User: The target is a bacterial DUF5678 domain-containing protein.

Target sequence: MTDQPMRITMEEVTDPAELAQAREQDERFARNSAWLQRHATEIYTRYRGKCICVAGEELFTADSPEEALSQARAAHPEEGGSILMRYIPREKVARIYAY

Starting minibinder: SLPGLEERAYRVTLFDPSLMKEPVTFYAFVLFDKKGNVVGIKLIENKFDDEKFNARIKKEIKKQLQ

Predicted complex (target, then binder):
């Protein structure tokens, strides 16, 4: 079997407090994603070769993903899984994937 | 408020040792129809910016729930 390299386990969330937290995380992540989209041209031009995080609609940049995440978590400890993380490519590459 | 549609939330743990050092946990919201079929999946904390990989995750989630 070569078609299933990943392993997934799942538990339903039935606790009302945890469910509310998951929905809040969804909203925060959507806001950070929208913020990045609105600023994408500047960010993808200015921070080539850097790792970035967006948390609280604020940008953090570093040479490594761990450092950028650490900065974002320190400034926005309540963002948790809502922190958006990206690597910005060193070169602008317009790619059509050849198969 | 669509009749017969139900949303449930799941805590998903994903591990693929070819792609990651340790398991990643995130929430997924799954929409079910009246017959219990999965008709929509939204991944909340998926850090992978890759549509094909995200589709594989959703396929596995659907497989486990069907």
């Amino acid at each position: 079997m070569t078609d299933q390299p990943m392993r997934i386990t799942m538990e339903e969330v039935t606790d009302p407090a945890e469910l509310a937290q998951a929905r809040e995380q969804d909203e925060r992540f959507a806001r950070n994603s929208a913020w990045l989209q609105r600023h994408a041209t500047e960010i993808y031009t200015r921070y080539r070769g850097k790792c970035i995080c967006v948390a609280g609609e604020e940008l953090f940049t570093a040479d490594s993903p761990e450092e950028a995440l650490s900065q974002a978590r320190a400034a926005h400890p309540e963002e948790g899984g809502s922190i958006l993380m990206r690597y910005i490519p060193r070169e602008k590459v317009a790619r059509i994937y050849a198969y | 408020s669509l009749p017969g549609l139900e949303e449930r939330a799941y805590r998903v743990t994903l591990f693929d040792p070819s792609l990651m050092k340790e398991p990643v946990t995130f929430y997924a919201f799954v929409l079910f129809d009246k017959k219990g079929n999965v008709v929509g999946i939204k991944l909340i904390e998926n850090k992978f910016d890759d549509e094909k990989f995200n589709a594989r995750i959703k396929k596995e989630i659907k497989k486990q729930l069907q």

Reply: All structures and binding outcomes here are computed predictions, not measurements.

User: Assess whether the binder edits Y10S, F29R and R56F damage predicted binding.

Reply: They do; predicted binding suffers greatly, so the starting design stays. Originally, strand residue Y10 lies against target M10, E11 and E12, strand residue F29 against target A22, R23 and D26, and helix residue R56 against target M6. The variant cannot be placed reliably, perhaps because two broad aromatic surfaces are gone.

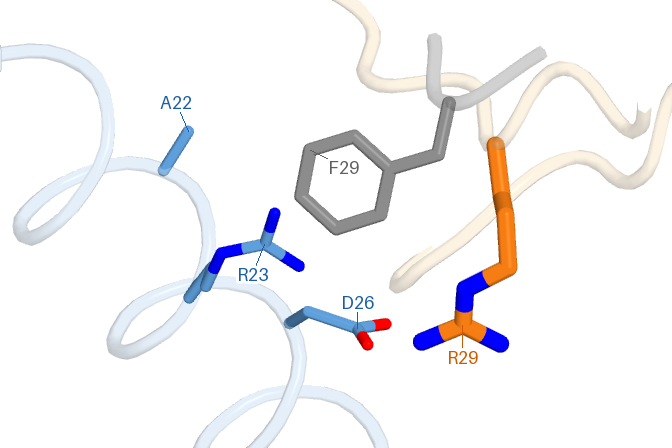
F29R overlaid on the earlier pose near target A22, R23 and D26, with the old side chain gray, the new orange and target residues blue. Each close-up shows one of several predicted models, with close polar atoms joined by dashes; some don't hold up in repeat predictions, and the text doesn't count them.

User: Do Y10F and N46P leave predicted affinity intact?

Reply: Yes, predicted affinity is about the same, and neither edit is kept. F10 still meets target M10 and E12, suggesting the hydroxyl is dispensable. In a binder loop, P46 rests on target F29, which N46 only grazed.

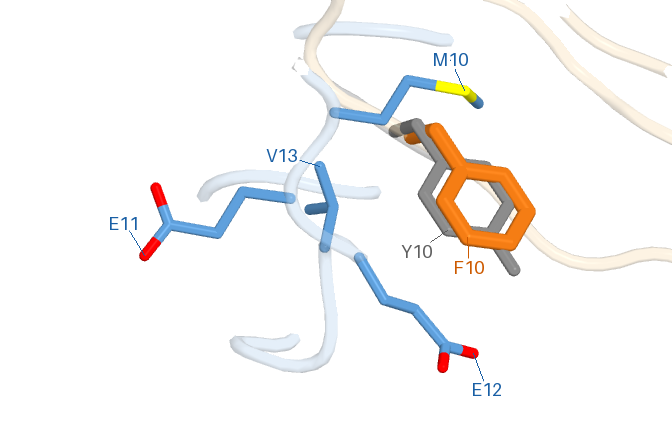
Y10F beside target M10, E11, E12 and V13.

User: Are I44V and N46S likely to hurt the interaction?

Reply: No, they are predicted to help, and this becomes the best design so far. On the third strand, V44 retains contact with target Q25 and D26. S46 now touches target F29 and L84 and hydrogen-bonds to the backbone of target G81 and I83, while its own backbone bonds to target M85 and R86. These bonds may explain the gain, though neither edit is tested alone.

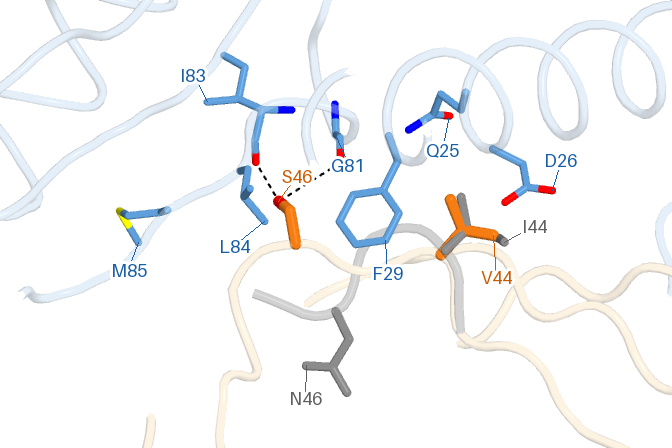
N46S and I44V near target Q25, D26, F29, G81 and I83, with the old binder overlaid on the new pose.

User: Pick the word for predicted binding with F29W and Q64I: stronger or weaker?

Reply: Neither; it is predicted to be about equal, and the edits are dropped. The larger W29 adds target L19 to its contacts. On the binder's helix, I64 still touches target I8 and M10 but cannot make glutamine's hydrogen bond to the I8 backbone.

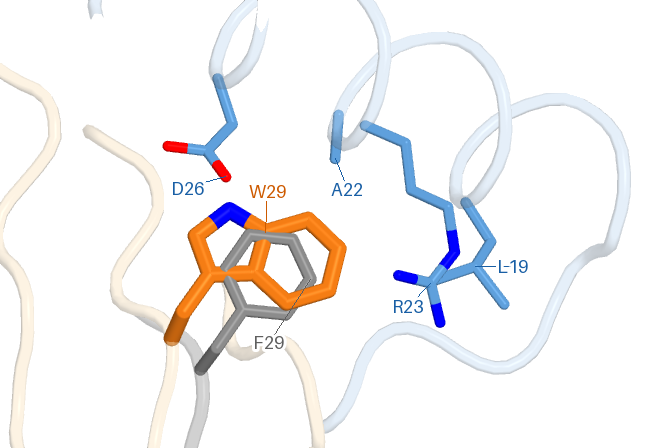
F29W beside target L19, A22, R23 and D26.

User: Assess whether Y27A and S46Y damage modelled binding.

Reply: They do; modelled binding suffers, and both are discarded. Second-strand Y27 covers target V13, E18, A22 and Q25 and hydrogen-bonds to E18, whereas alanine scarcely reaches A22. Y46 loses serine's bonds and finds no stable partner. Either loss could be responsible.

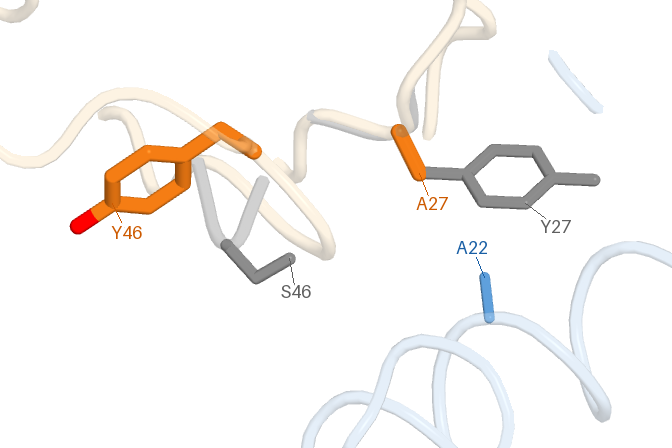
S46Y and Y27A with target A22, the old binder overlaid on the new pose.

User: Do Y27R, D49E and I61L preserve computed affinity?

Reply: No, computed affinity drops, so none is kept. Of tyrosine's partners, R27 retains only target A22. Loop residue E49 keeps the salt bridge to target R86 but loses the packing, while helix residue L61 touches target I8 as well as M10. The missing ring is a plausible cause.

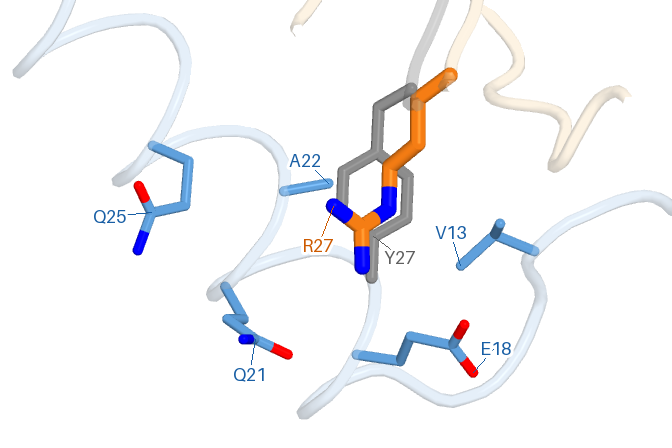
Y27R beside target V13, E18, A22 and Q25.

User: Could you say whether A9I and E45I are likely to hurt the interaction?

Reply: They are actually predicted to help, giving a new best design so far. First-strand I9 keeps alanine's backbone bond and contact with target V13 and reaches L19, A22 and R23 on the target helix. Loop position 45 only grazes target F29 before and after, so the added hydrophobic packing at position 9 is the likelier explanation.

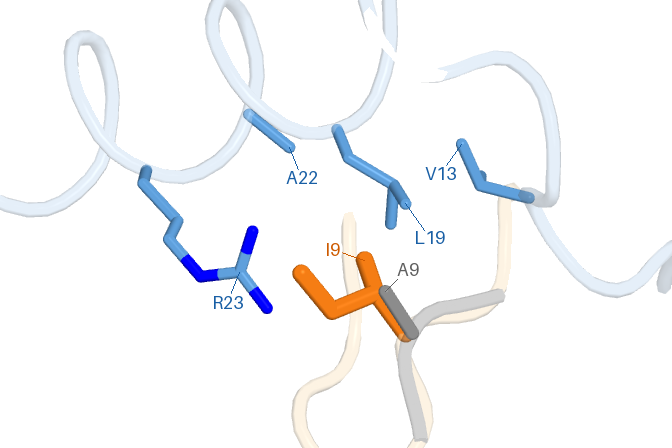
A9I beside target V13, L19, A22 and R23.

User: With R8Y and Y27K, is predicted binding stronger or weaker?

Reply: Weaker, by prediction, so both are dropped. First-strand position 8 touches target E12 either way. K27 forms a salt bridge with target E18 but loses target Q25, suggesting that a charge pair does not replace tyrosine's flat ring.

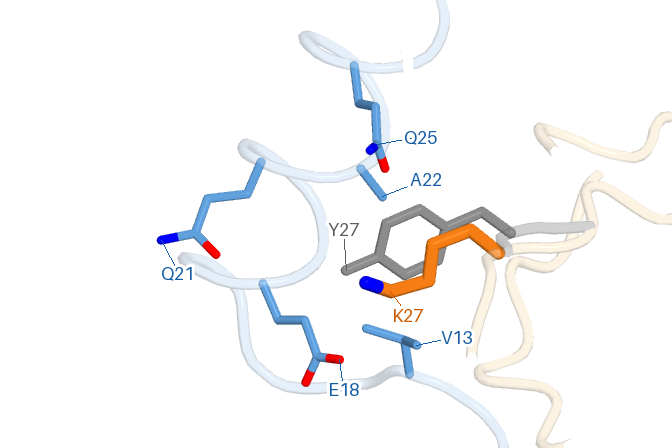
Y27K beside target V13, E18, A22 and Q25.

User: Assess whether I9R and L43A damage predicted binding.

Reply: They do; predicted binding suffers badly, and neither stays. R9 loses packing against target V13 and A22 and brings positive charge near target R23, probably causing repulsion. Third-strand L43 hardly meets target F29 and A43 has no stable contact, though the smaller residue might loosen the binder's fold.

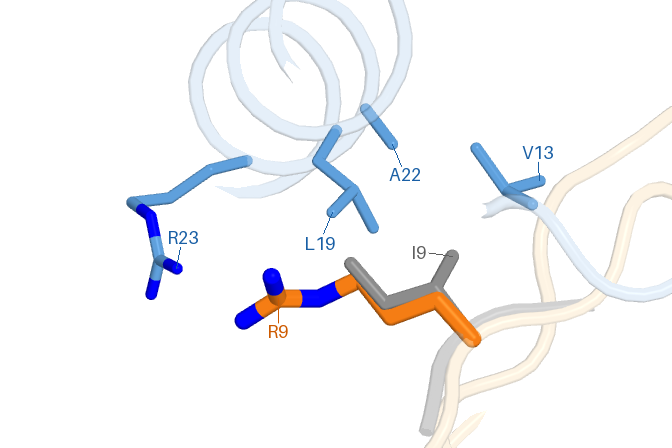
I9R beside target V13, L19, A22 and R23.

User: Do T13F and S46M leave modelled affinity intact?

Reply: Yes, modelled affinity is roughly unchanged, and neither is adopted. Binder position 13 pairs with target T9 through its backbone, which either residue can do. M46 exchanges serine's hydrogen bonds for packing against target L69, I83 and M85, which may compensate.

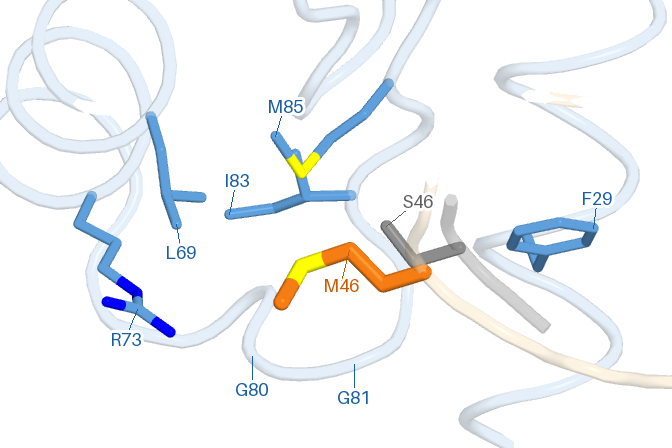
S46M beside target L69, I83 and M85.

User: Would V44A, S46L and R56K be expected to hurt the interaction?

Reply: Yes, they are predicted to hurt it and are discarded. V44 rests against target D26 and F29, which alanine only brushes. L46 touches target F29 but loses serine's bonds, and K56 keeps target M6. The losses at 44 and 46 may both matter.

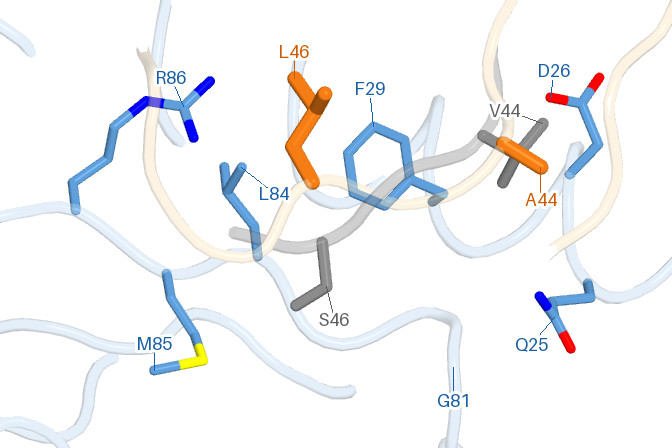
S46L and V44A beside target Q25, D26, F29 and M85.

User: Choose for V12F, D16I and S46I: stronger or weaker predicted binding?

Reply: Much weaker in the prediction, so none stays. First-strand F12 packs more closely on target I8 and M10, but loop residue I16 loses target P5. I46 touches target M85 without serine's bonds, and binder D49 loses its salt bridge to target R86. No single edit can be blamed.

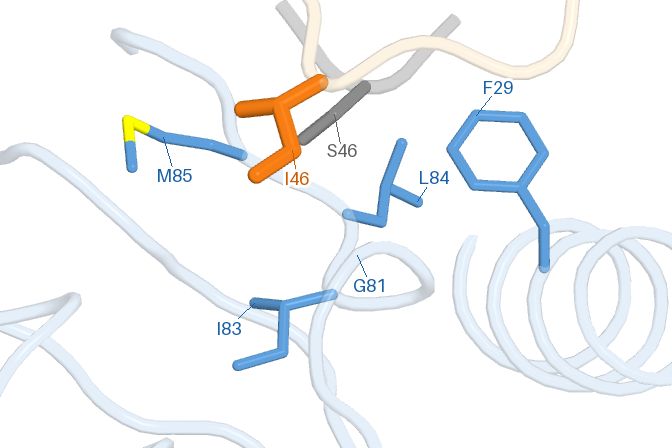
S46I beside target G81, I83 and M85.

User: Assess whether L19I, K47M and E51P damage computed binding.

Reply: They don't; computed binding is stable, and the best design so far is unchanged. Binder loop position 19 and helix position 51 have no lasting target contact before or after. Loop position 47 lies against target M85 with either long side chain.

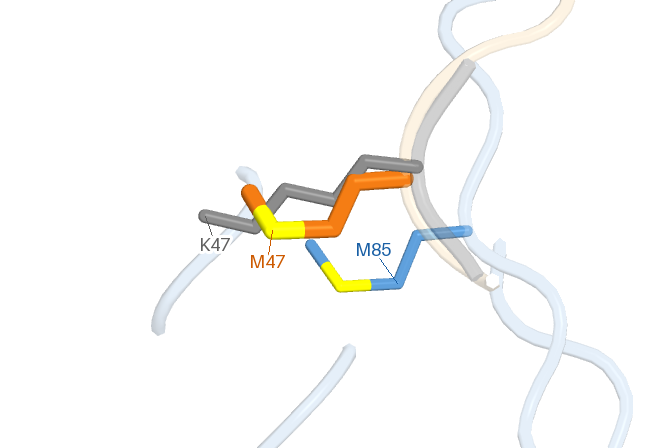
K47M beside target M85.

User: Does predicted affinity hold up under Y10E and I61R?

Reply: No, predicted affinity drops sharply, and both are rejected. E10 loses target M10 and E12, keeping only E11, while R61 still touches target M10. An acid near target glutamates and a charge against methionine both seem unfavorable. Binder F48 gains target C51 and P65, without rescuing the variant.

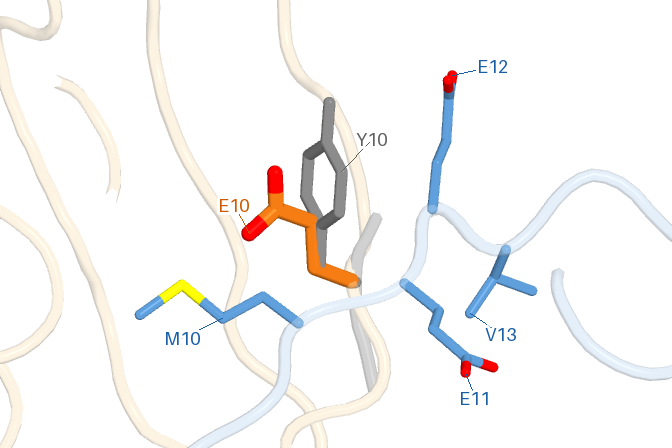
Y10E beside target M10, E11, E12 and V13.

User: Are L2P, S18K and K47M likely to harm the interaction?

Reply: No, these loop edits are predicted to help, making a new best design so far. Their own contacts don't explain why: position 2 still has no stable contact, K18 newly grazes target D3 and Q4, and M47 loosens against target M85. The effect may be indirect, as binder F48 gains target C51 and P65, and S46 gains target G81 while losing its bond to M85.

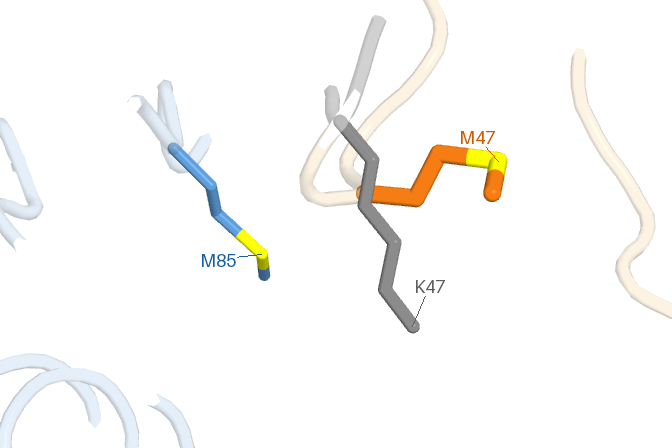
K47M near target M85.

User: Is modelled binding stronger or weaker with S46N and M47K?

Reply: Weaker, as modelled, so neither is kept. N46 retains the bond to target I83 and adds a backbone bond to target M85, which position 47 still only skims. However, binder F48 loses target C51, P65 and M85, and that hydrophobic packing may outweigh the extra bond.

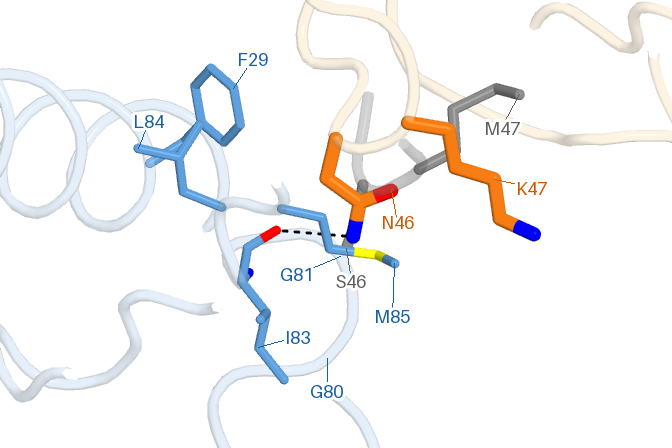
S46N and M47K beside target G81, I83 and M85.

User: Assess whether M47P and D50N damage predicted binding.

Reply: They do; predicted binding suffers, and both are dropped. These loop positions have little or no target contact either way. Yet binder S46 loses target G81 and F48 loses target C51 and P65, possibly because proline constrains the loop.

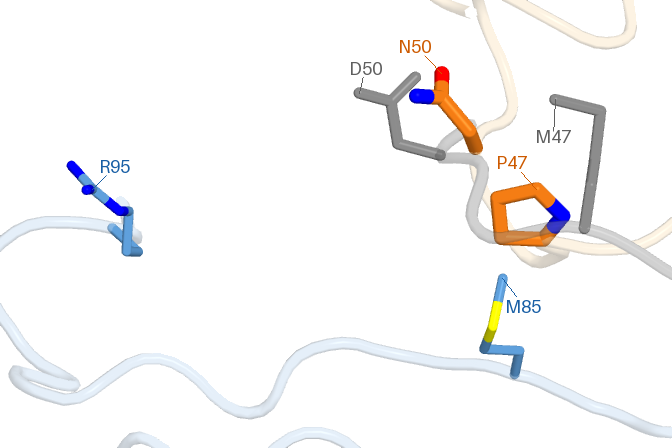
M47P and D50N with target M85 and R95.

User: Do I9V and S46N leave computed affinity intact?

Reply: No, computed affinity falls, so neither stays. The shorter V9 keeps target V13 and L19 but misses A22 and R23. N46 again adds a backbone bond to target M85, and binder F48 again loses target C51 and P65. Either edit could contribute.

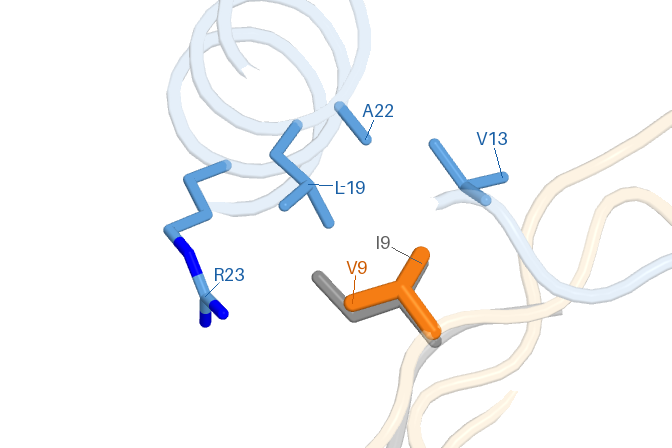
I9V beside target V13, L19, A22 and R23.

User: Could you say whether F29Y and L65F are likely to hurt the interaction?

Reply: Yes, they are predicted to hurt it and are not adopted. Y29 hydrogen-bonds to the backbone of target A22 but loses packing on A22 and R23, keeping D26. Helix position 65 touches target M10 either way. The hydroxyl may displace the ring, though that effect is not isolated.

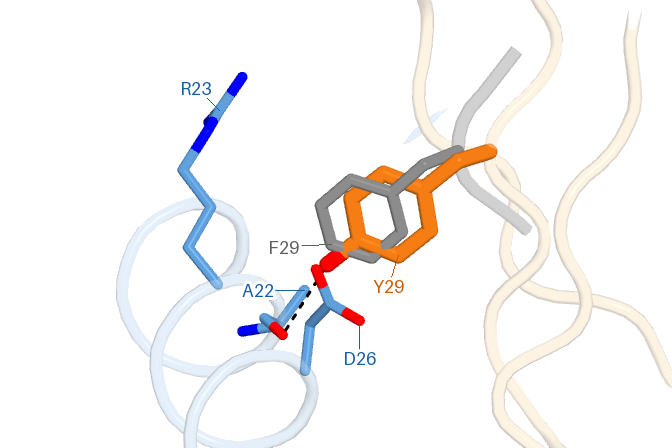
F29Y beside target A22, R23 and D26.

User: Which design is best overall?

Reply: The one carrying L2P, A9I, S18K, I44V, E45I, N46S and K47M. Its predicted binding is far better than the starting design's, and its interface is modelled with confidence.

Final sequence: SPPGLEERIYRVTLFDPKLMKEPVTFYAFVLFDKKGNVVGIKLVISMFDDEKFNARIKKEIKKQLQ

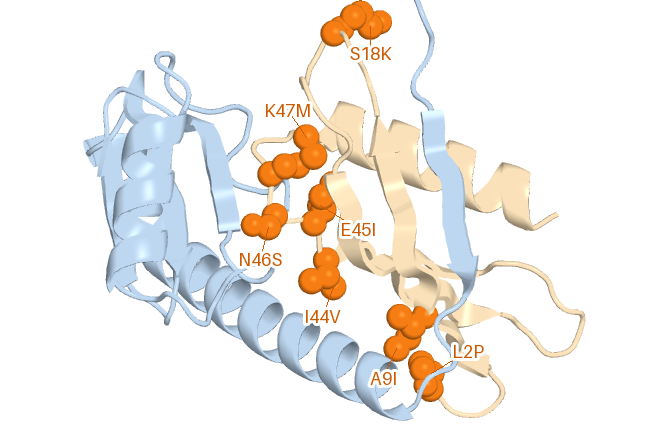
The final complex, with the target pale blue, the binder pale orange and side chains that differ from the start as orange spheres.

User: What does this target want from a binder?

Reply: The predictions favor a first strand whose backbone at positions 9, 11, 13 and 15 pairs with target V13, E11, T9 and R7, surrounded by hydrophobic packing. Because the edits come in groups, individual preferences are inferences.

Against the target helix, they favor isoleucine at binder position 9, tyrosine at 27, phenylalanine or tryptophan at 29, and valine at 44. Target M6, I8 and M10 suit an aromatic ring at binder position 10 and nonpolar residues at 14, 53, 57, 61 and 65. In the loop, they favor serine at 46, with methionine apparently tolerated, and F48 seated against target C51, P65 and M85 through Y87. Salt bridges join binder R11 to target E11 and E18, K42 to target D26, and D49 to target R86.

The predictions disfavor variants that remove the rings at binder positions 10, 27 or 29, put charge at 9 or 61, or shrink I9 or V44. Tyrosine at 29, proline at 47, and tyrosine, leucine, isoleucine or asparagine at 46 also accompany weaker predicted binding.